Scientist: The target is a bacterial type IV Mrr restriction endonuclease domain-containing protein, or possibly one domain of it.

Target sequence: MLNENKSEISLRIRRTDSAGLLTEWAKLQTTEMSNHNKGLILELMICRAFELEGATVKYPYDVKVQNMNSEQIDGAVYFDHIACLIECKNEADPINFEPISKLRSQLQRRPSGTIGAIFTTSGFTEPAIILAQYTSPQTILLWERKEIEQCLNQKSFKSGLLKKYNYCIEMGLSNYSLIEA

Starting minibinder: MSKKKYTAEERAALRKKAAEMMKKVLMQSDPKEKAKLLKKLIKYSKKYSLDSYLKDVELFAKMLAQ

The two are predicted to dock like this:
């Protein structure tokens, strides 16, 4: 367990049920594993959570971009009318605009209507939140720790993503919170 | 050239003004005026050592130029 490689972690997460995801979430709150493994577990468990709710998910995968280095995608999630690229960050500090800008660039190489979502355990900086409202025509939906936790408990990642997307359509804001004030 | 120190309260006020300037940049529809306002925000951020703000603003400016 302490020396699990990437393949072993992936196999464990891809086989787990919703209760197992809550166990994995609790493990992320400890200091017993490396930050690298915590990042991998986060991205796998978000994708697995969508998968358990009935979405089709490809995760993770690499894309060779012509005349460039390969592009790593944490996940691609499909359900109903949604096609969404996933980016996950498990860092100590709030996320700045850099990951948002990167995901915007990746979305520019996809069919229009493809959306993005960034899941973070540490929140976003104030400028990142403001600037995320202005990534048009790309839609990038922001998710924070409490929202992830709520969706794991309620099995509501699909409905949560739809709520955030619909709010973005209606109000032009990418940071609708699933957490009631 | 030396970095001026500000109290936590002063830094909060400086960041609040930077946020307001950034919103004005984002609301501006004319590309020439948007560029002028963005240059002012970058200069303001440098003057008051708002390093994390400056980094994000400069990255956003690069995104707009593409």
């Amino acid at each position: 367990m302490l020396n699990e490689n990437k393949s072993e972690i992936s196999l464990r997460i891809r086989r787990t049920d919703s209760a197992g995801l809550l166990t994995e979430w609790a493990k992320l709150q400890t200091t017993e594993m490396s930050n690298h493994n915590k990042g991998l577990i986060l991205e796998l468990m978000i994708c697995r959570a969508f998968e358990l709710e009935g979405a089709t998910v490809k995760y993770p995968y690499d894309v060779k971009v012509q005349n460039m280095n390969s592009e790593q995608i944490d996940g691609a999630v499909y359900f109903d009318h949604i096609a969404c690229l996933i980016e996950c960050k498990n860092e100590a500090d709030p996320i700045n605009f850099e990951p948002i800008s990167k995901l915007r660039s990746q979305l520019q190489r996809r069919p229009s209507g493809t959306i993005g979502a960034i899941f973070t355990t540490s929140g976003f900086t104030e400028p990142a939140i403001i600037l995320a409202q202005y990534t048009s025509p790309q839609t990038i939906l922001l998710w924070e720790r409490k929202e992830i936790e709520q969706c794991l408990n309620q099995k509501s990642f699909k409905s949560g993503l739809l709520k955030k997307y619909n709010y973005c359509i209606e109000m032009g804001l990418s940071n609708y919170s699933l957490i009631e004030a | 050239m030396s970095k001026k120190k500000y109290t936590a309260e002063e830094r909060a006020a400086l960041r609040k003004k930077a946020a307001e300037m950034m919103k004005k940049v984002l609301m501006q529809s004319d590309p020439k005026e948007k560029a002028k306002l963005l240059k002012k925000l970058i200069k303001y951020s440098k003057k008051y050592s708002l390093d994390s703000y400056l980094k994000d603003v400069e990255l956003f400016a690069k995104m707009l130029a593409q």

Colleague: Nothing here is measured; the structures and outcomes are all computed predictions.

Scientist: Is the binder variant L26->Y/M63->E something I'd regret ordering?

Colleague: Probably; predicted binding gets worse. L26 sits in helix 1 and M63 in helix 3. Neither the start nor this variant docks convincingly, so contacts can't explain the loss. The start remains the incumbent, our best so far.

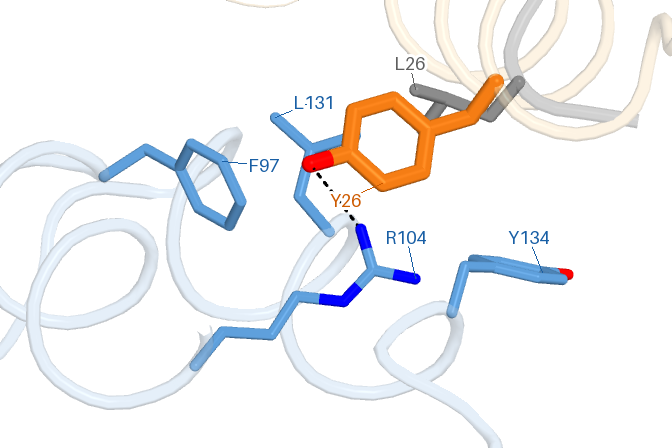
L26->Y near target F97, R104, L131 and Y134, with the old binder overlaid on the new pose, the old side chain gray, the new orange and target residues blue. Each close-up shows one of several predicted models, with close polar atoms joined by dashes; the description keeps to bonds found in a majority of the models.

Scientist: Would you expect K23->M/D56->S to loosen the binder's hold?

Colleague: Yes, the predicted hold loosens. The mutations remove a charge each from helices 1 and 3, but without a reliable placement I can't blame either. Both are dropped.

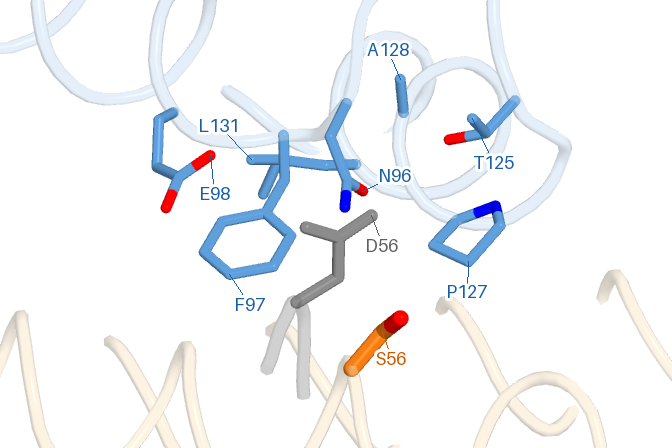
D56->S near target N96, F97, T125 and P127.

Scientist: Does Y53->F/K55->I make the binder stickier?

Colleague: No, it's modelled as about equally sticky. Helix 3 loses a hydroxyl and a positive charge, yet this greasier surface still finds no definite position on the target. The incumbent stays.

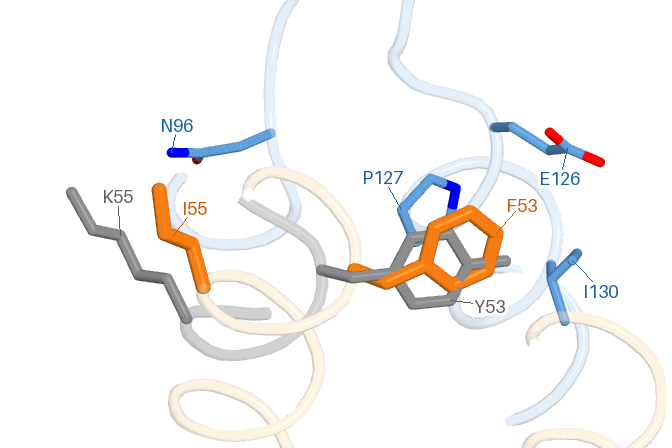
Y53->F/K55->I near target N96, E126, P127 and I130.

Scientist: I'm worried L59->I might wreck binding. Should I be?

Colleague: No, it seems to leave predicted binding alone. A credible pose does emerge, with I59 in helix 3 resting against target F97 and E98, but it brings no clear advantage, so L59 stays.

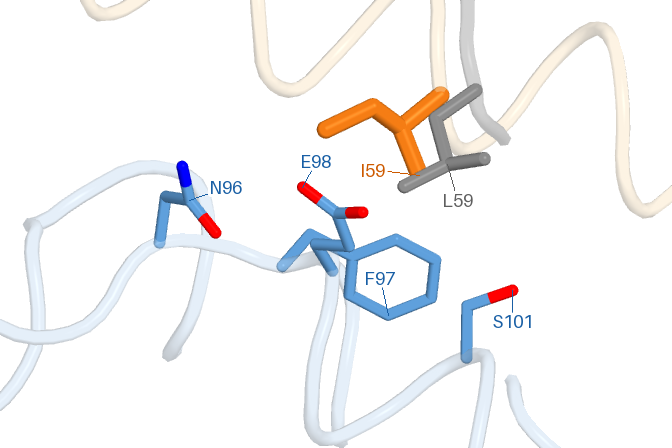
L59->I near target N96, F97, E98 and S101.

Scientist: Is F60->Y likely to gain or lose affinity?

Colleague: It's predicted to gain. The previously uncertain complex settles, with Y60 in helix 3 against target F97. Tyrosine keeps an aromatic ring and adds a hydroxyl, which may suit a partly exposed spot, though no hydrogen bond appears to explain the gain. This becomes the incumbent.

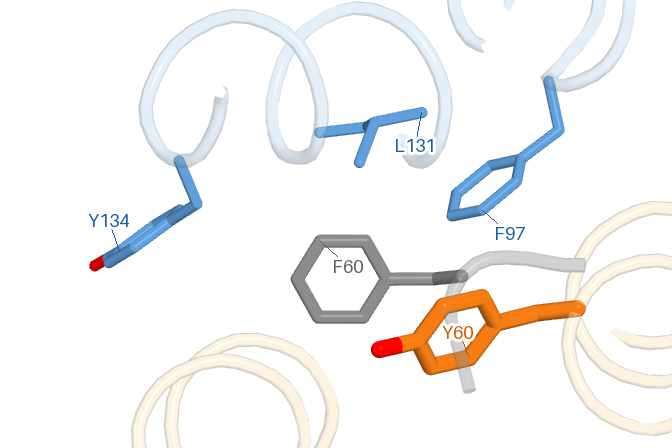
F60->Y near target F97, L131 and Y134.

Scientist: Would I regret ordering K17->E/Q28->E?

Colleague: Not really; predicted binding is about unchanged. Position 17 in helix 1 and position 28 in a loop make no lasting target contact before or after. Binder R15 gains a salt bridge to target E126, without evident overall benefit. Neither mutation is kept.

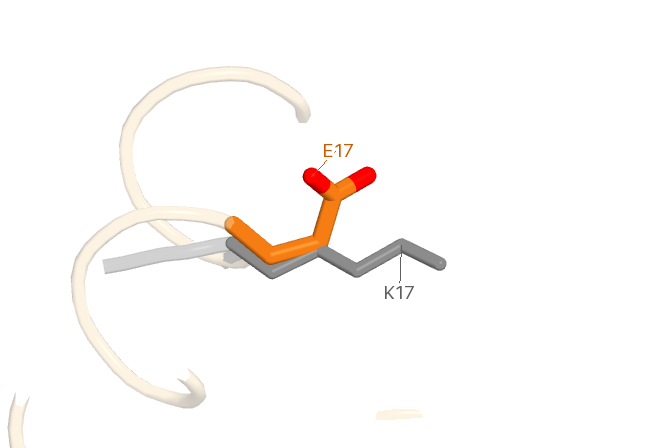
K17->E, with no target residue close enough to draw.

Scientist: Should M22->I/D56->V loosen the hold?

Colleague: Yes, the predicted hold loosens greatly, and the pose becomes unreliable. In the incumbent, M22 in helix 1 touches target I130. D56 nestles against target N96, F97 and P127, hydrogen-bonding to T125 and the F97 backbone. Valine's side chain can't make those bonds, a plausible cause, though isoleucine may also fit poorly. Both are discarded.

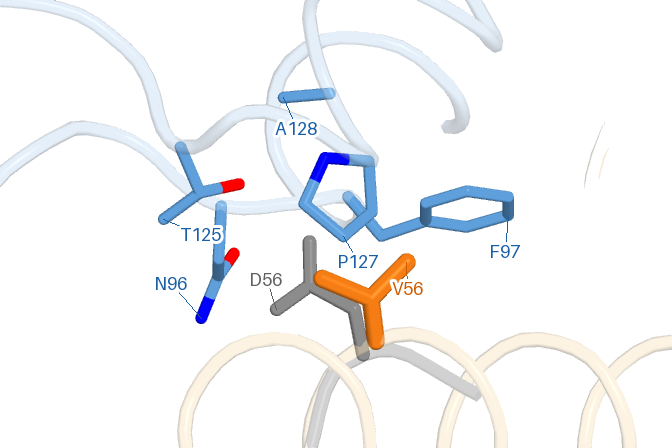
D56->V near target N96, F97, T125, P127 and A128, with the variant overlaid on the earlier pose.

Scientist: Does K55->R/L59->S make it stickier?

Colleague: No, about equally sticky in the prediction. R55 grazes target N96, where lysine had no consistent contact, and S59 meets target F97 and E98 as leucine did. Elsewhere, binder M22 and D56 gain contacts while L26, M27 and Y53 lose some, perhaps cancelling out. The incumbent stands.

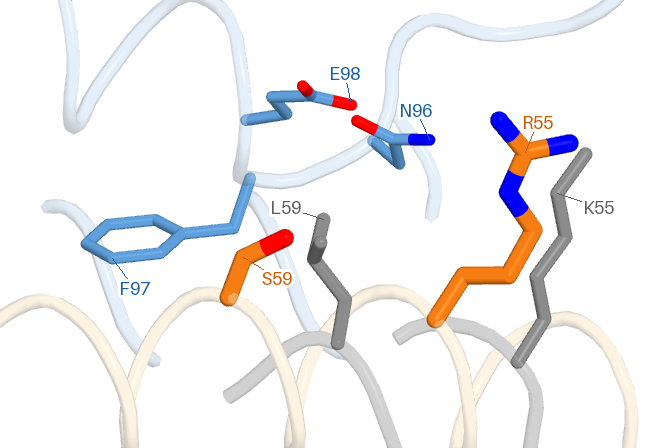
K55->R/L59->S near target N96, F97 and E98.

Scientist: Should I worry about L59->I now that Y60 is present?

Colleague: No, predicted binding stays about level. Isoleucine covers the same target F97 and E98 as leucine. Binder M22 adds target P127 and L131, and Y60 adds L131, while binder L26 leaves target I130. Position 59 looks tolerant, and we keep leucine.

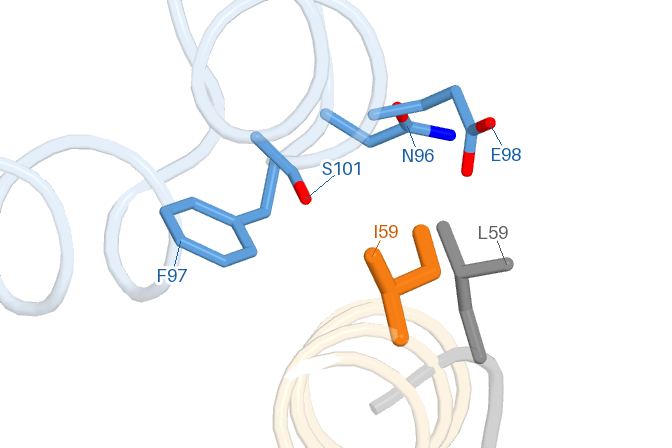
L59->I near target N96, F97, E98 and S101.

Scientist: Assess whether L26->Q/Y53->R gains or loses affinity.

Colleague: It's predicted to lose a great deal. Binder L26 lay against target I130, L131 and Y134, and binder Y53 against target E126 and P127; the variant has no dependable pose. Polar replacements probably cover those largely nonpolar surfaces poorly, even if arginine could pair with E126. I can't separate the mutations, and neither is kept.

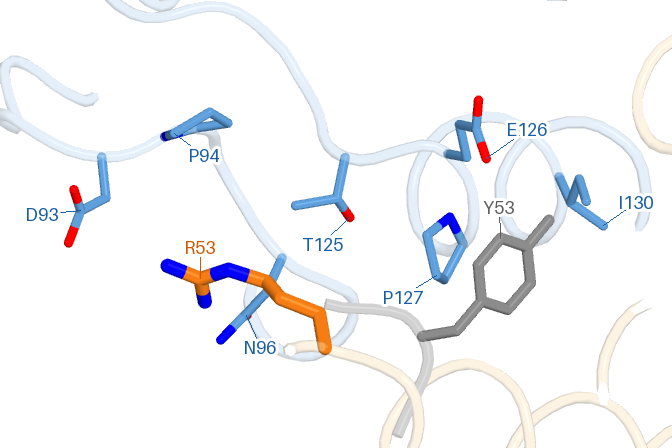
Y53->R near target T125, E126, P127 and I130.

Scientist: Is R15->W/K55->E an order I'd regret?

Colleague: Probably; predicted binding worsens and the docking turns uncertain. R15 in helix 1 only brushed target E126, and K55 had no regular partner, so contacts explain little. Losing positive charge near an acidic patch might matter. The incumbent stays.

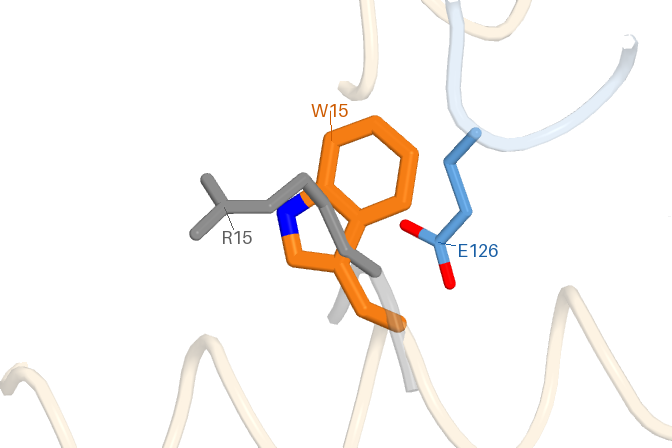
R15->W near target E126.

Scientist: Would you expect K5->N to loosen the hold?

Colleague: No, the predicted hold is essentially unchanged. This loop position near the binder's N-terminus doesn't steadily engage the target with either side chain, so K5 remains.

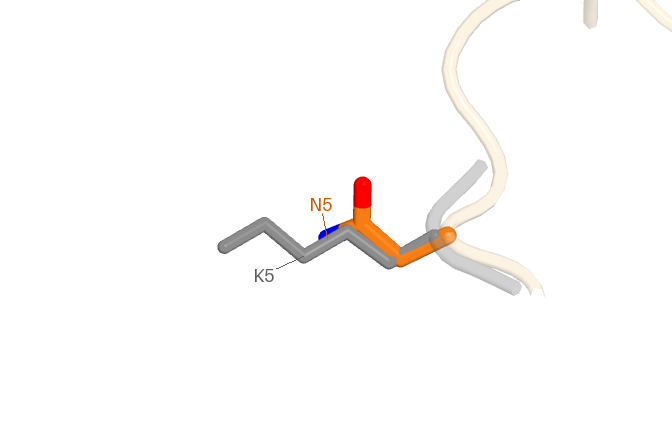
K5->N, with no target residue close enough to draw.

Scientist: Is the binder stickier with M27->Y/Y60->R?

Colleague: No, it's predicted to be far less sticky, and no longer docks with confidence. M27 in helix 1 touched target Y134, and Y60 lay against target F97. Replacing that aromatic partner with a flexible, charged chain could be costly, but the bulkier Y27 may contribute. Both are dropped.

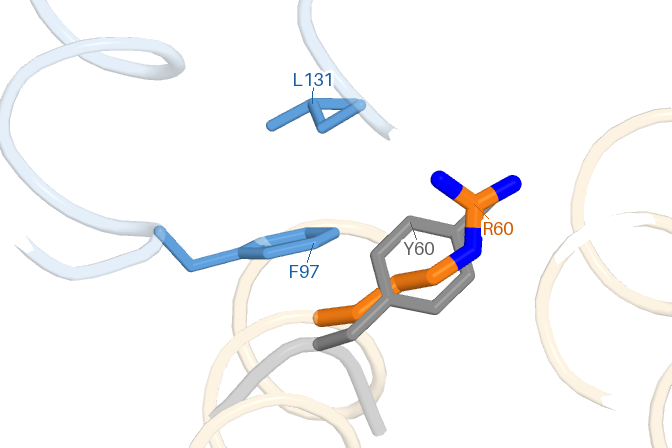
Y60->R near target F97 and L131, with the variant overlaid on the earlier pose.

Scientist: I'm worried M22->L/V25->A might wreck binding. Should I be?

Colleague: No, it's predicted to enhance binding greatly. Where M22 touched target I130, L22 spans P127, I130 and L131. Binder K23 also reaches target I130, and binder S52 reaches T125 and P127, while binder L26 loses I130 and M27 loses Y134.

Leucine's shape may suit this hydrophobic patch, since isoleucine appeared in a much poorer variant. Position 25 has no steady target contact either way, but shrinking it could help helix 1 settle, so the pair shares the credit. This is the new incumbent.

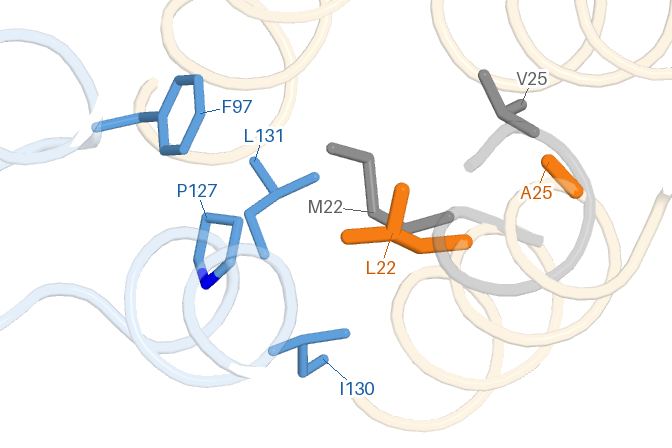
M22->L/V25->A near target F97, P127, I130 and L131.

Scientist: Is D56->S/L59->I likely to gain or lose affinity?

Colleague: Likely to gain, by the prediction, and it becomes the incumbent. S56 keeps the hydrogen bond to the target's F97 backbone and the contacts with F97 and P127. It gives up aspartate's contact with N96 and bonds to T125 and the A128 backbone. I59 touches target F97 and E98, where leucine in this background touched only E98.

Serine may preserve the useful bond without burying a charge. But D56->S was in a poorer variant earlier, and L59->I alone was neutral, so the benefit may depend on the pairing or the background.

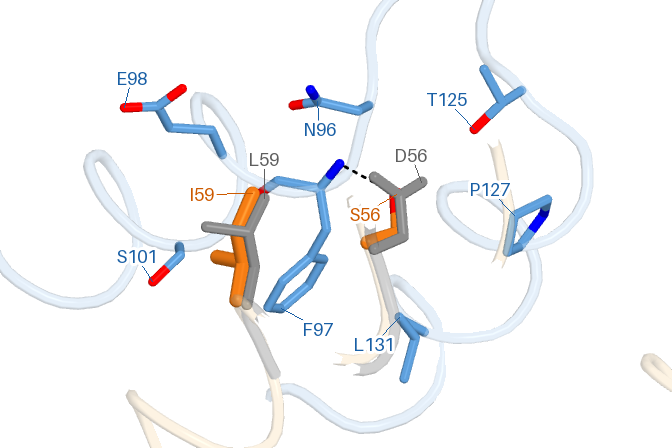
D56->S/L59->I near target F97, E98, T125 and P127.

Scientist: Would I regret ordering K23->R/S52->D?

Colleague: No, predicted binding improves. R23 lies against target I130 as lysine did, presumably through its nonpolar stem. D52 in helix 3 touches target T125 and P127, where serine's steady contact in the incumbent was T125. Binder R15 also forms its salt bridge with target E126, although that accompanied no gain earlier. A snugger fit may be responsible, and both mutations carry forward.

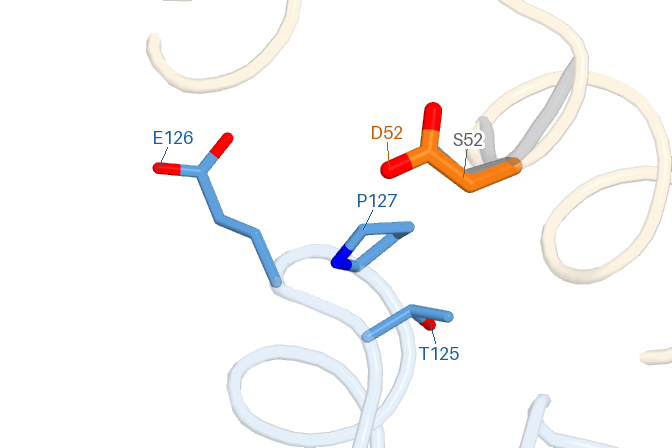
S52->D near target T125, E126 and P127.

Scientist: Would you expect R23->T/L26->Y to loosen the hold?

Colleague: Yes, the predicted hold loosens sharply. T23 hydrogen-bonds to target Y134 but loses arginine's contact with I130. Y26 keeps target Y134 but loses leucine's contact with L131, and binder S56 no longer rests against target F97. The new bond apparently can't repay the lost packing. Neither mutation is kept.

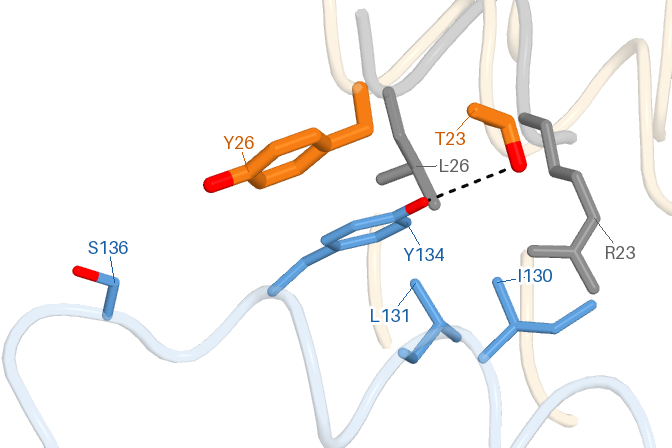
R23->T/L26->Y near target I130, L131 and Y134.

Scientist: Which design comes out best overall?

Colleague: The incumbent, carrying M22->L/K23->R/V25->A/S52->D/D56->S/L59->I/F60->Y. It's predicted to bind far better than the start, with a confidently modelled interface.

Final sequence: MSKKKYTAEERAALRKKAAEMLRKALMQSDPKEKAKLLKKLIKYSKKYSLDDYLKSVEIYAKMLAQ

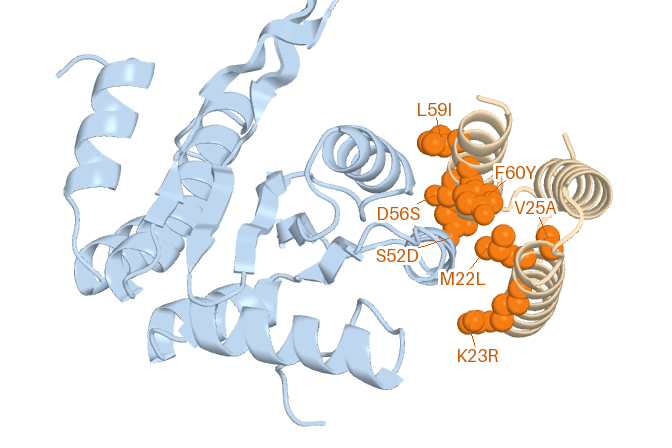
The whole final complex, with the target pale blue, the binder pale orange and side chains that differ from the start as orange spheres.

Scientist: What does this target want from a binder?

Colleague: The predictions favor covering its nonpolar patch of F97, P127, I130, L131 and Y134. On binder helix 1, that means leucines at 22 and 26, alongside alanine at 25, and a long side chain at 23 reaching target I130. At the edge, binder R15 pairs with target E126.

On helix 3, they favor tyrosine at 60 against target F97 and L131, and a small polar residue at 56 bonding to the F97 backbone. Binder Y53 lies on target P127 and hydrogen-bonds to E126, while binder D52 meets T125 and P127. Binder I59, at a more forgiving position, and M63 add cover over target F97, and binder K55 touches target N96.

They disfavor glutamine or tyrosine at binder position 26, arginine at 53 or 60, valine at 56, and shortening 23 to threonine. Those warnings all come from paired mutations, so each is an inference.